# Swapping side chains on a minibinder for an IrrE-like protein

The starting design is a 94-residue helical minibinder that rests mainly through its first two helices on the target, an IrrE N-terminal-like domain-containing protein from Erysipelotrichaceae. All structures and binding outcomes here are computed predictions, not measurements.

Starting design: GKLKEIKELAKAFLKIFKKAFSKSKGDKISESTVEQALNVLATIISQKFGVPLEELKKTFKEVMAEEFKKNDDPFKILAKSISAIFKEVRKVNQ

Target: MRIPNKVIINAVPYKVNVRCDLRMGPDYASEIFEADQEINIRDYSGKDTMKVSFLHECIHGMLYSLGYVKHDEKMIDGLAHQLYAFIKDNPEIFKGETKK

Computed backbone of the complex, before any changes:
Amino acid sequence: MRIPNKVIINAVPYKVNVRCDLRMGPDYASEIFEADQEINIRDYSGKDTMKVSFLHECIHGMLYSLGYVKHDEKMIDGLAHQLYAFIKDNPEIFKGETKK
Amino acid sequence: GKLKEIKELAKAFLKIFKKAFSKSKGDKISESTVEQALNVLATIISQKFGVPLEELKKTFKEVMAEEFKKNDDPFKILAKSISAIFKEVRKVNQ
């Protein structure tokens, strides 16, 4: 799996930036600003951590697009980790994921 | 074609959900958490395969309402909700 420079979440395109300085500061591995259609991933995290962080923010974007004000962070974090592991182990099931 | 791929993705998501929440054994998994997880799956299926999102959301909302009356295991509710998607996908493809 590779981190794209753009992802479409429920018809809404998000710009995806891999950068050293996040808008929320150095304590975050990633961030999403849904109103700005922007996802930022910290570039000095480990490669697998960056990919999990990307999936984590995508799940936030999905919940936002569904109208959720409160997002279950424990569920999102667990799902992002397990989804990433599953994609790595089973790439053929997710053929075309990069079409987003 | 697409029905087979949707079935494979849905089965994979059930395994993913079980692994994601296995560390929460003994912890209560709320109805809101189950709903959010199912809606993430619905969004992915709708976007990848063109199935109407609102039909998927309606289907799992109906199943959840019935299953939570029975005070069932959250993982059983997830499994039954995912299975109900197969009926909805078949109906849309007709």

Binder helix 1 lays hydrophobic side chains along target M75, L79, L83, F86 and F94. Helix 2 covers target I59, M62 and L63 and hydrogen-bonds to the surrounding residues, while helix 3 reaches target L66. Each trial changes the working design, the best binder so far, and is judged against it. Residues belong to the binder unless marked as the target's.

## Trial 1: A12V+A20F+E35S

A12 touches target F86, A20 lies against target G78, and E35 hydrogen-bonds to target Y68. What happens when both alanines grow and the glutamate becomes serine?

The variant is predicted to bind far worse and has no reliable placement on the target. A helix can approach glycine closely, so phenylalanine may not fit opposite target G78, but any of the three swaps could be responsible.

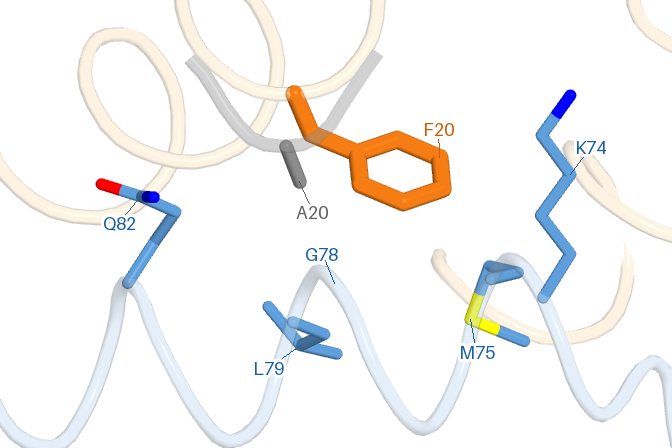
A20F laid onto the earlier design's pose near target G78, L79 and Q82, with the old side chain gray, the new one orange and target residues blue. These views use one predicted model apiece and draw its polar contacts as dashes; the text counts only contacts that most of the models share.

## Trial 2: T43V

T43, on helix 2, rests against target M62. What comes of trading its hydroxyl for a methyl group?

The swap is predicted to be beneficial and enters the working design. V43 keeps target M62 and also reaches target N10 and L66. Valine is about the size of threonine, so the gain probably reflects a better match to the nonpolar methionine and leucine.

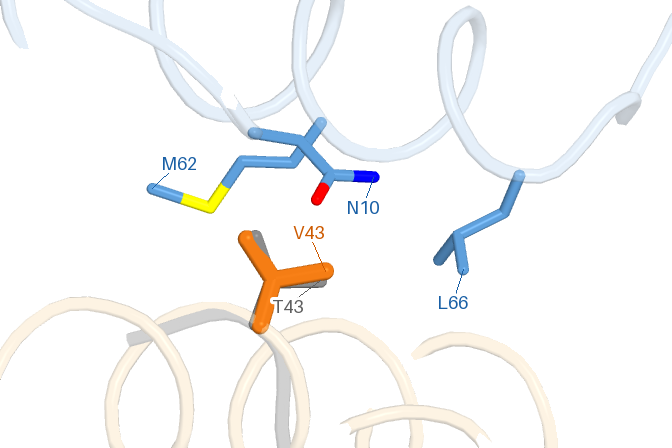
T43V beside target N10, M62 and L66.

## Trial 3: K48R

K48 only grazes target K95 and G96. How does arginine compare?

It is predicted to be neutral, so lysine stays. R48 forms a salt bridge with target E97, but a charge pair on the target's presumably mobile tail may gain little over contact with water.

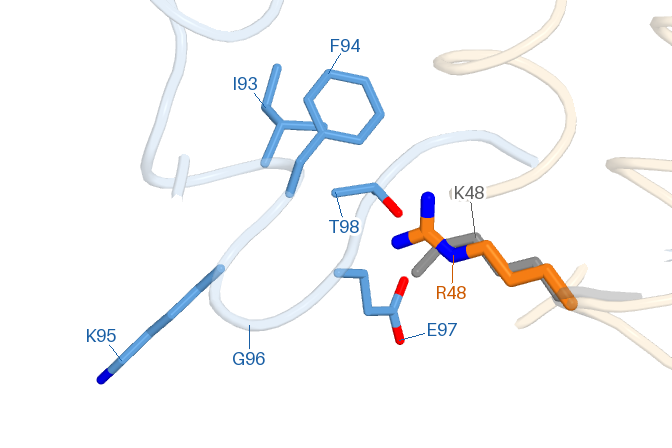
K48R with target residues I93 through T98.

## Trial 4: Q36E

Q36 lies against target L63 and Y68 and hydrogen-bonds to the backbone of target K70 and D72. What does an acid of the same shape do here?

This variant is expected to be a weaker binder and is set aside. E36 keeps the other contacts but loses the bond to target K70. Nearby, E35 loses its bond to target Y68, while N39 gains contact with target L66. Glutamine's amide can donate hydrogen bonds and a carboxylate cannot, which likely matters beside exposed backbone.

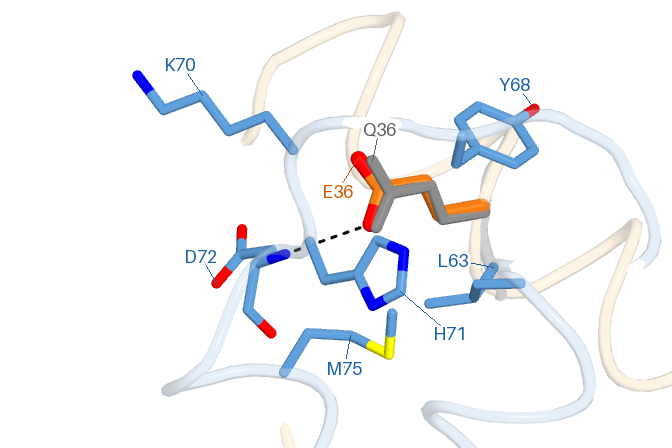
Q36E among target L63, Y68, K70 and D72.

## Trial 5: Q47Y

Q47 hydrogen-bonds to the backbone of target I8 and N10. How does tyrosine fare in its place?

Q47Y is predicted to be strongly deleterious, leaving no dependable binding position from which to read contacts. A slim amide can both donate to and accept from the backbone at a strand's edge, and a bulky ring probably cannot reproduce that geometry.

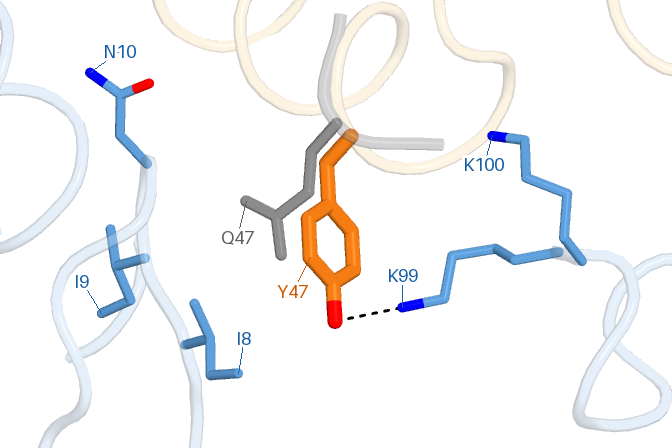
Q47Y near target I8, I9, N10 and K100.

## Trial 6: A12W+Q36Y

A12 meets target F86, while Q36 touches target L63 and Y68 and bonds to the adjoining loop's backbone. What if both become aromatic?

The pair is far inferior by the score, and the binder's placement becomes uncertain. Crowding at either site or loss of the amide's hydrogen bonds could explain this, but the trial cannot separate them.

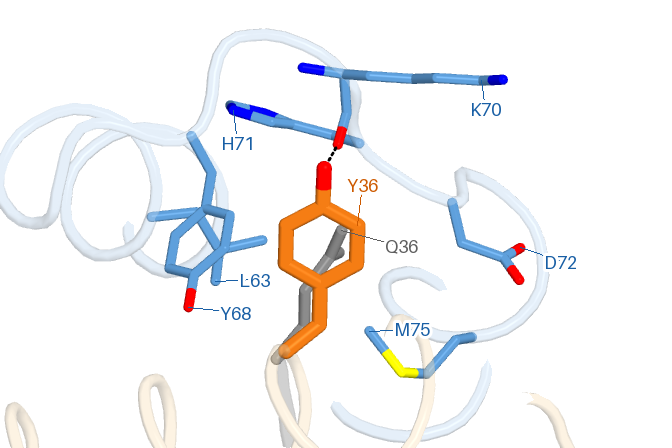
Q36Y with target L63, Y68, K70 and D72.

## Trial 7: N39K

N39 hydrogen-bonds to target Y68. What is the effect of a longer, positively charged side chain?

The design is predicted to bind much worse. Yet K39 still bonds to target Y68 and adds close contact with that residue and target L66, so the contacts do not explain the drop. One possibility is that a charge is costly beside this largely nonpolar patch.

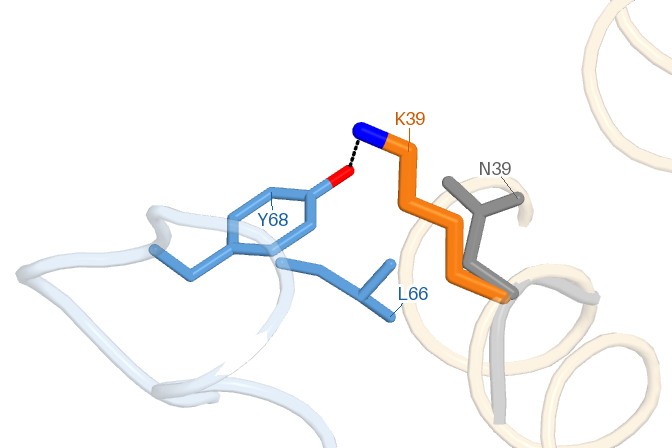
N39K beside target L66 and Y68.

## Trial 8: S24G

S24, late in helix 1, hydrogen-bonds to target K74. What follows from removing its side chain?

By the score, little changes, and serine is retained. G24 hardly reaches target K74, while elsewhere K48 pairs with target E97. The serine's bond appears dispensable, unless the new pairing offsets its loss.

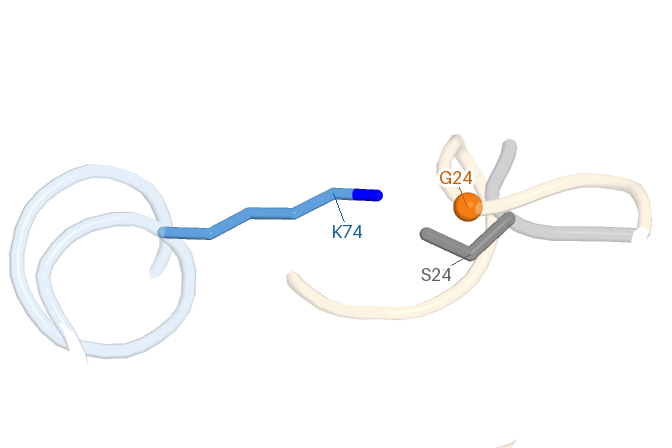
S24G next to target K74.

## Trial 9: K57R

K57 reaches from helix 3 to target L66. Does it matter which basic residue sits here?

Arginine is superior by the score and joins T43V in the working design. R57 touches the same leucine, as N39 now does, and K48 forms a salt bridge with target E97. A small shift in seating may be responsible, though that bridge accompanies no gain in trial 8 and the local contacts offer no explanation.

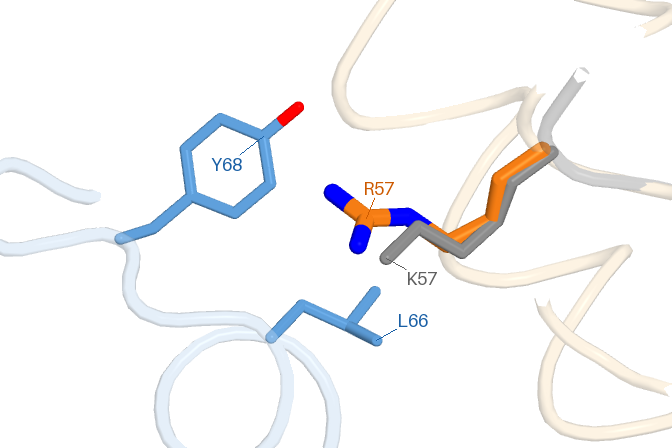
K57R near target L66 and Y68.

## Trial 10: R57H

The new R57 leans on target L66. What happens with histidine instead?

Binding is predicted to be worse, so arginine remains. H57 still touches target L66, and L9 gains contact with target F94, but I16 leaves target L79 and K48 loses target E97. The shorter, mostly uncharged ring may seat the binder less favorably than a long basic chain.

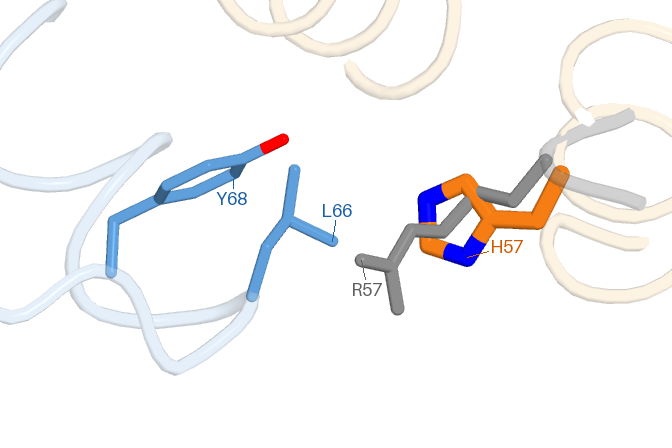
R57H near target L66 and Y68.

## Trial 11: S24R+D27E

S24 and the loop residue D27 both engage target K74, through a hydrogen bond and a salt bridge respectively. What do longer, charged side chains bring?

The result is expected to be a stronger binder, and both swaps are carried forward. R24 forms a salt bridge with target D72, despite lying against the like-charged target K74, and E27 keeps the bridge to that lysine. Target L79 gains V40 as a neighbor while losing F13 and I16, and K48 parts from target E97. Matching both local charges plausibly helps, although neither swap is tested alone.

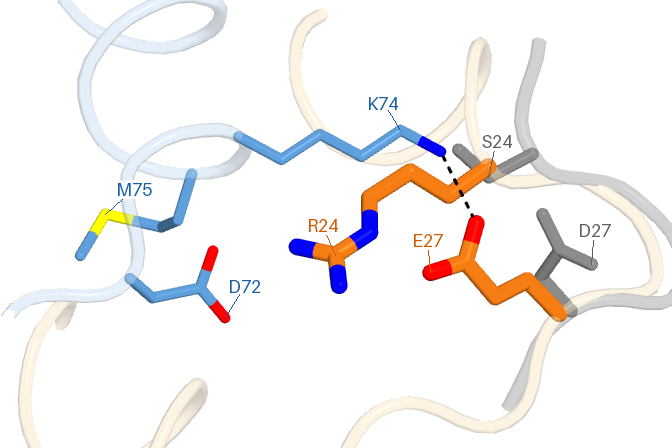
S24R+D27E with target D72, K74 and M75.

## Trial 12: F21K+V40S

F21 covers target M75, and V40 nestles among target I59, L63 and L79. How does the interface respond to polar residues at both positions?

The combination is predicted to be severely deleterious, and no trustworthy bound arrangement emerges. Both swaps remove hydrophobic surface from the middle of the interface, probably leaving polar groups without partners. Their separate costs are unknown.

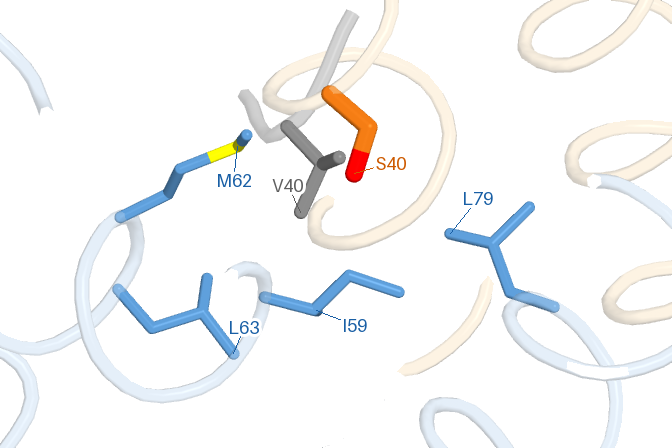
V40S laid onto the earlier design's pose, among target I59, M62, L63 and L79.

## Trial 13: E27L+I44S

E27 pairs with target K74, and I44 sits against target M62. What if the first turns nonpolar and the second polar?

The variant is inferior by the score and is dropped. L27 has no consistent contact with the target, and S44 only brushes target M62. The lost salt bridge, the reduced cover over methionine, or both could account for the decline.

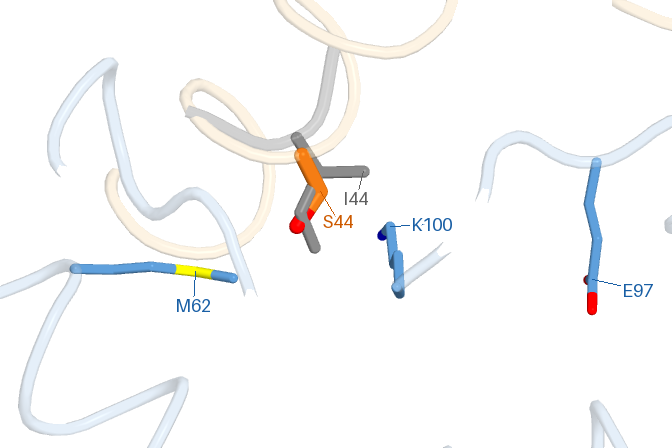
I44S with target M62, E97 and K100.

## Trial 14: L9F

L9 touches target F94. What changes when one aromatic ring faces another?

The swap is predicted to be neutral, and the working design keeps leucine. F9 meets the same partner and finds no others, suggesting that either hydrophobic side chain serves at this end of the interface.

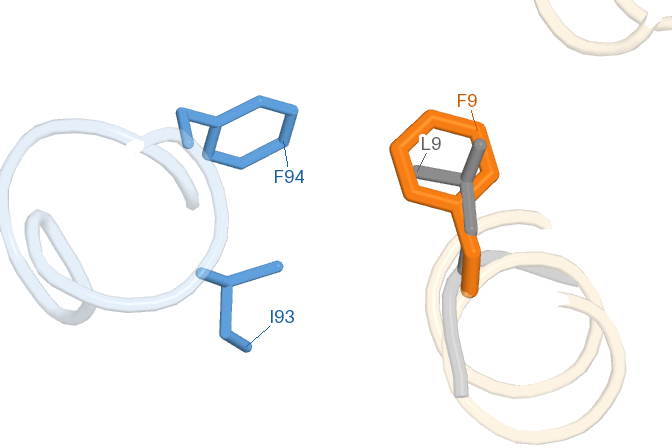
L9F beside target I93 and F94.

## Trial 15: A20V+N39A+R57K

A20 faces target G78, N39 touches target L66 and bonds to target Y68, and R57 rests on target L66. What results from enlarging the first, trimming the second and returning the third to lysine?

Together they are predicted to bind better, and all three enter the working design. V20 spans target G78, L79 and Q82, A39 touches target Y68 without a hydrogen bond, and K57 keeps target L66. Elsewhere, L9 gains target I93 and L53 gains target L66, while I16 loses target L83. Valine may fill the shallow space over the glycine, but no single swap can be credited.

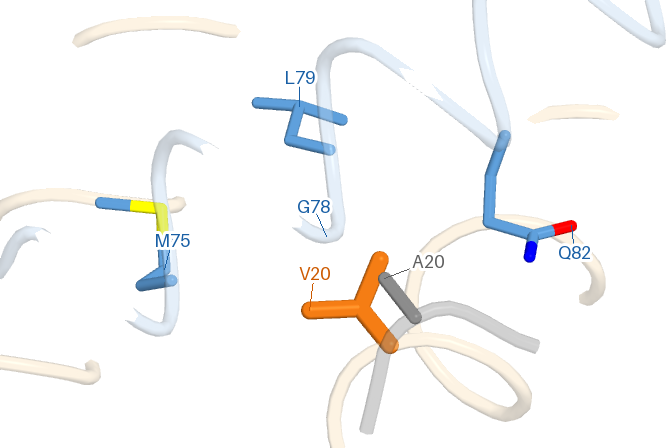
A20V with target M75, G78, L79 and Q82.

## Trial 16: E54Q

E54, on helix 3, makes no lasting contact with the target. Does removing its charge matter?

Predicted binding stays about the same, and the swap is not kept. Q54 likewise has no regular partner, which probably explains the indifference, although I44 loses a contact with target K100.

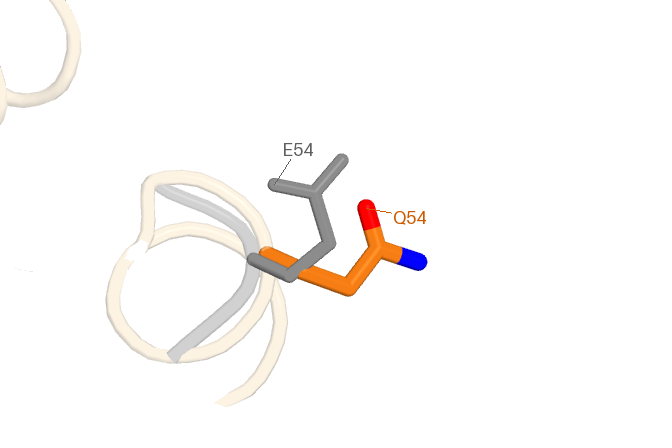
E54Q, with no target residue close enough to be drawn.

## The resulting design

The best design overall comes from trial 15 and is far superior to the start by the score, with a confidently predicted interface. It carries A20V+S24R+D27E+N39A+T43V, and position 57 is back to lysine.

Final design: GKLKEIKELAKAFLKIFKKVFSKRKGEKISESTVEQALAVLAVIISQKFGVPLEELKKTFKEVMAEEFKKNDDPFKILAKSISAIFKEVRKVNQ

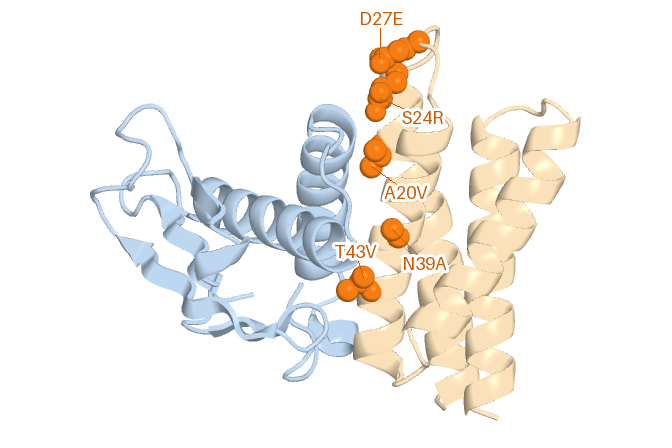
The final complex, with the target pale blue, the binder pale orange and side chains that differ from the start as orange spheres.

## What this target wants from a binder

The predictions favor a hydrophobic center: F21 on target M75, V40 among target I59, L63 and L79, and V43 and I44 over target M62. F13, I16 and F17 continue that surface along helix 1. Position 20 accommodates alanine or valine opposite target G78, and position 9 accepts leucine or phenylalanine.

Around this center, they favor glutamines at 36 and 47 to bond with the target's backbone, and R24 with E27 to complement target D72 and K74. Position 39 suits a small uncharged residue, and 57 a long basic one.

They disfavor lysine at 39, glutamate at 36, tyrosine at 47 and histidine in place of arginine at 57. Combined swaps also caution, less specifically, against large rings at 12, 20 or 36 and polar residues at 21, 40 or 44. An added contact alone, such as a salt bridge to target E97, does not ensure better predicted binding.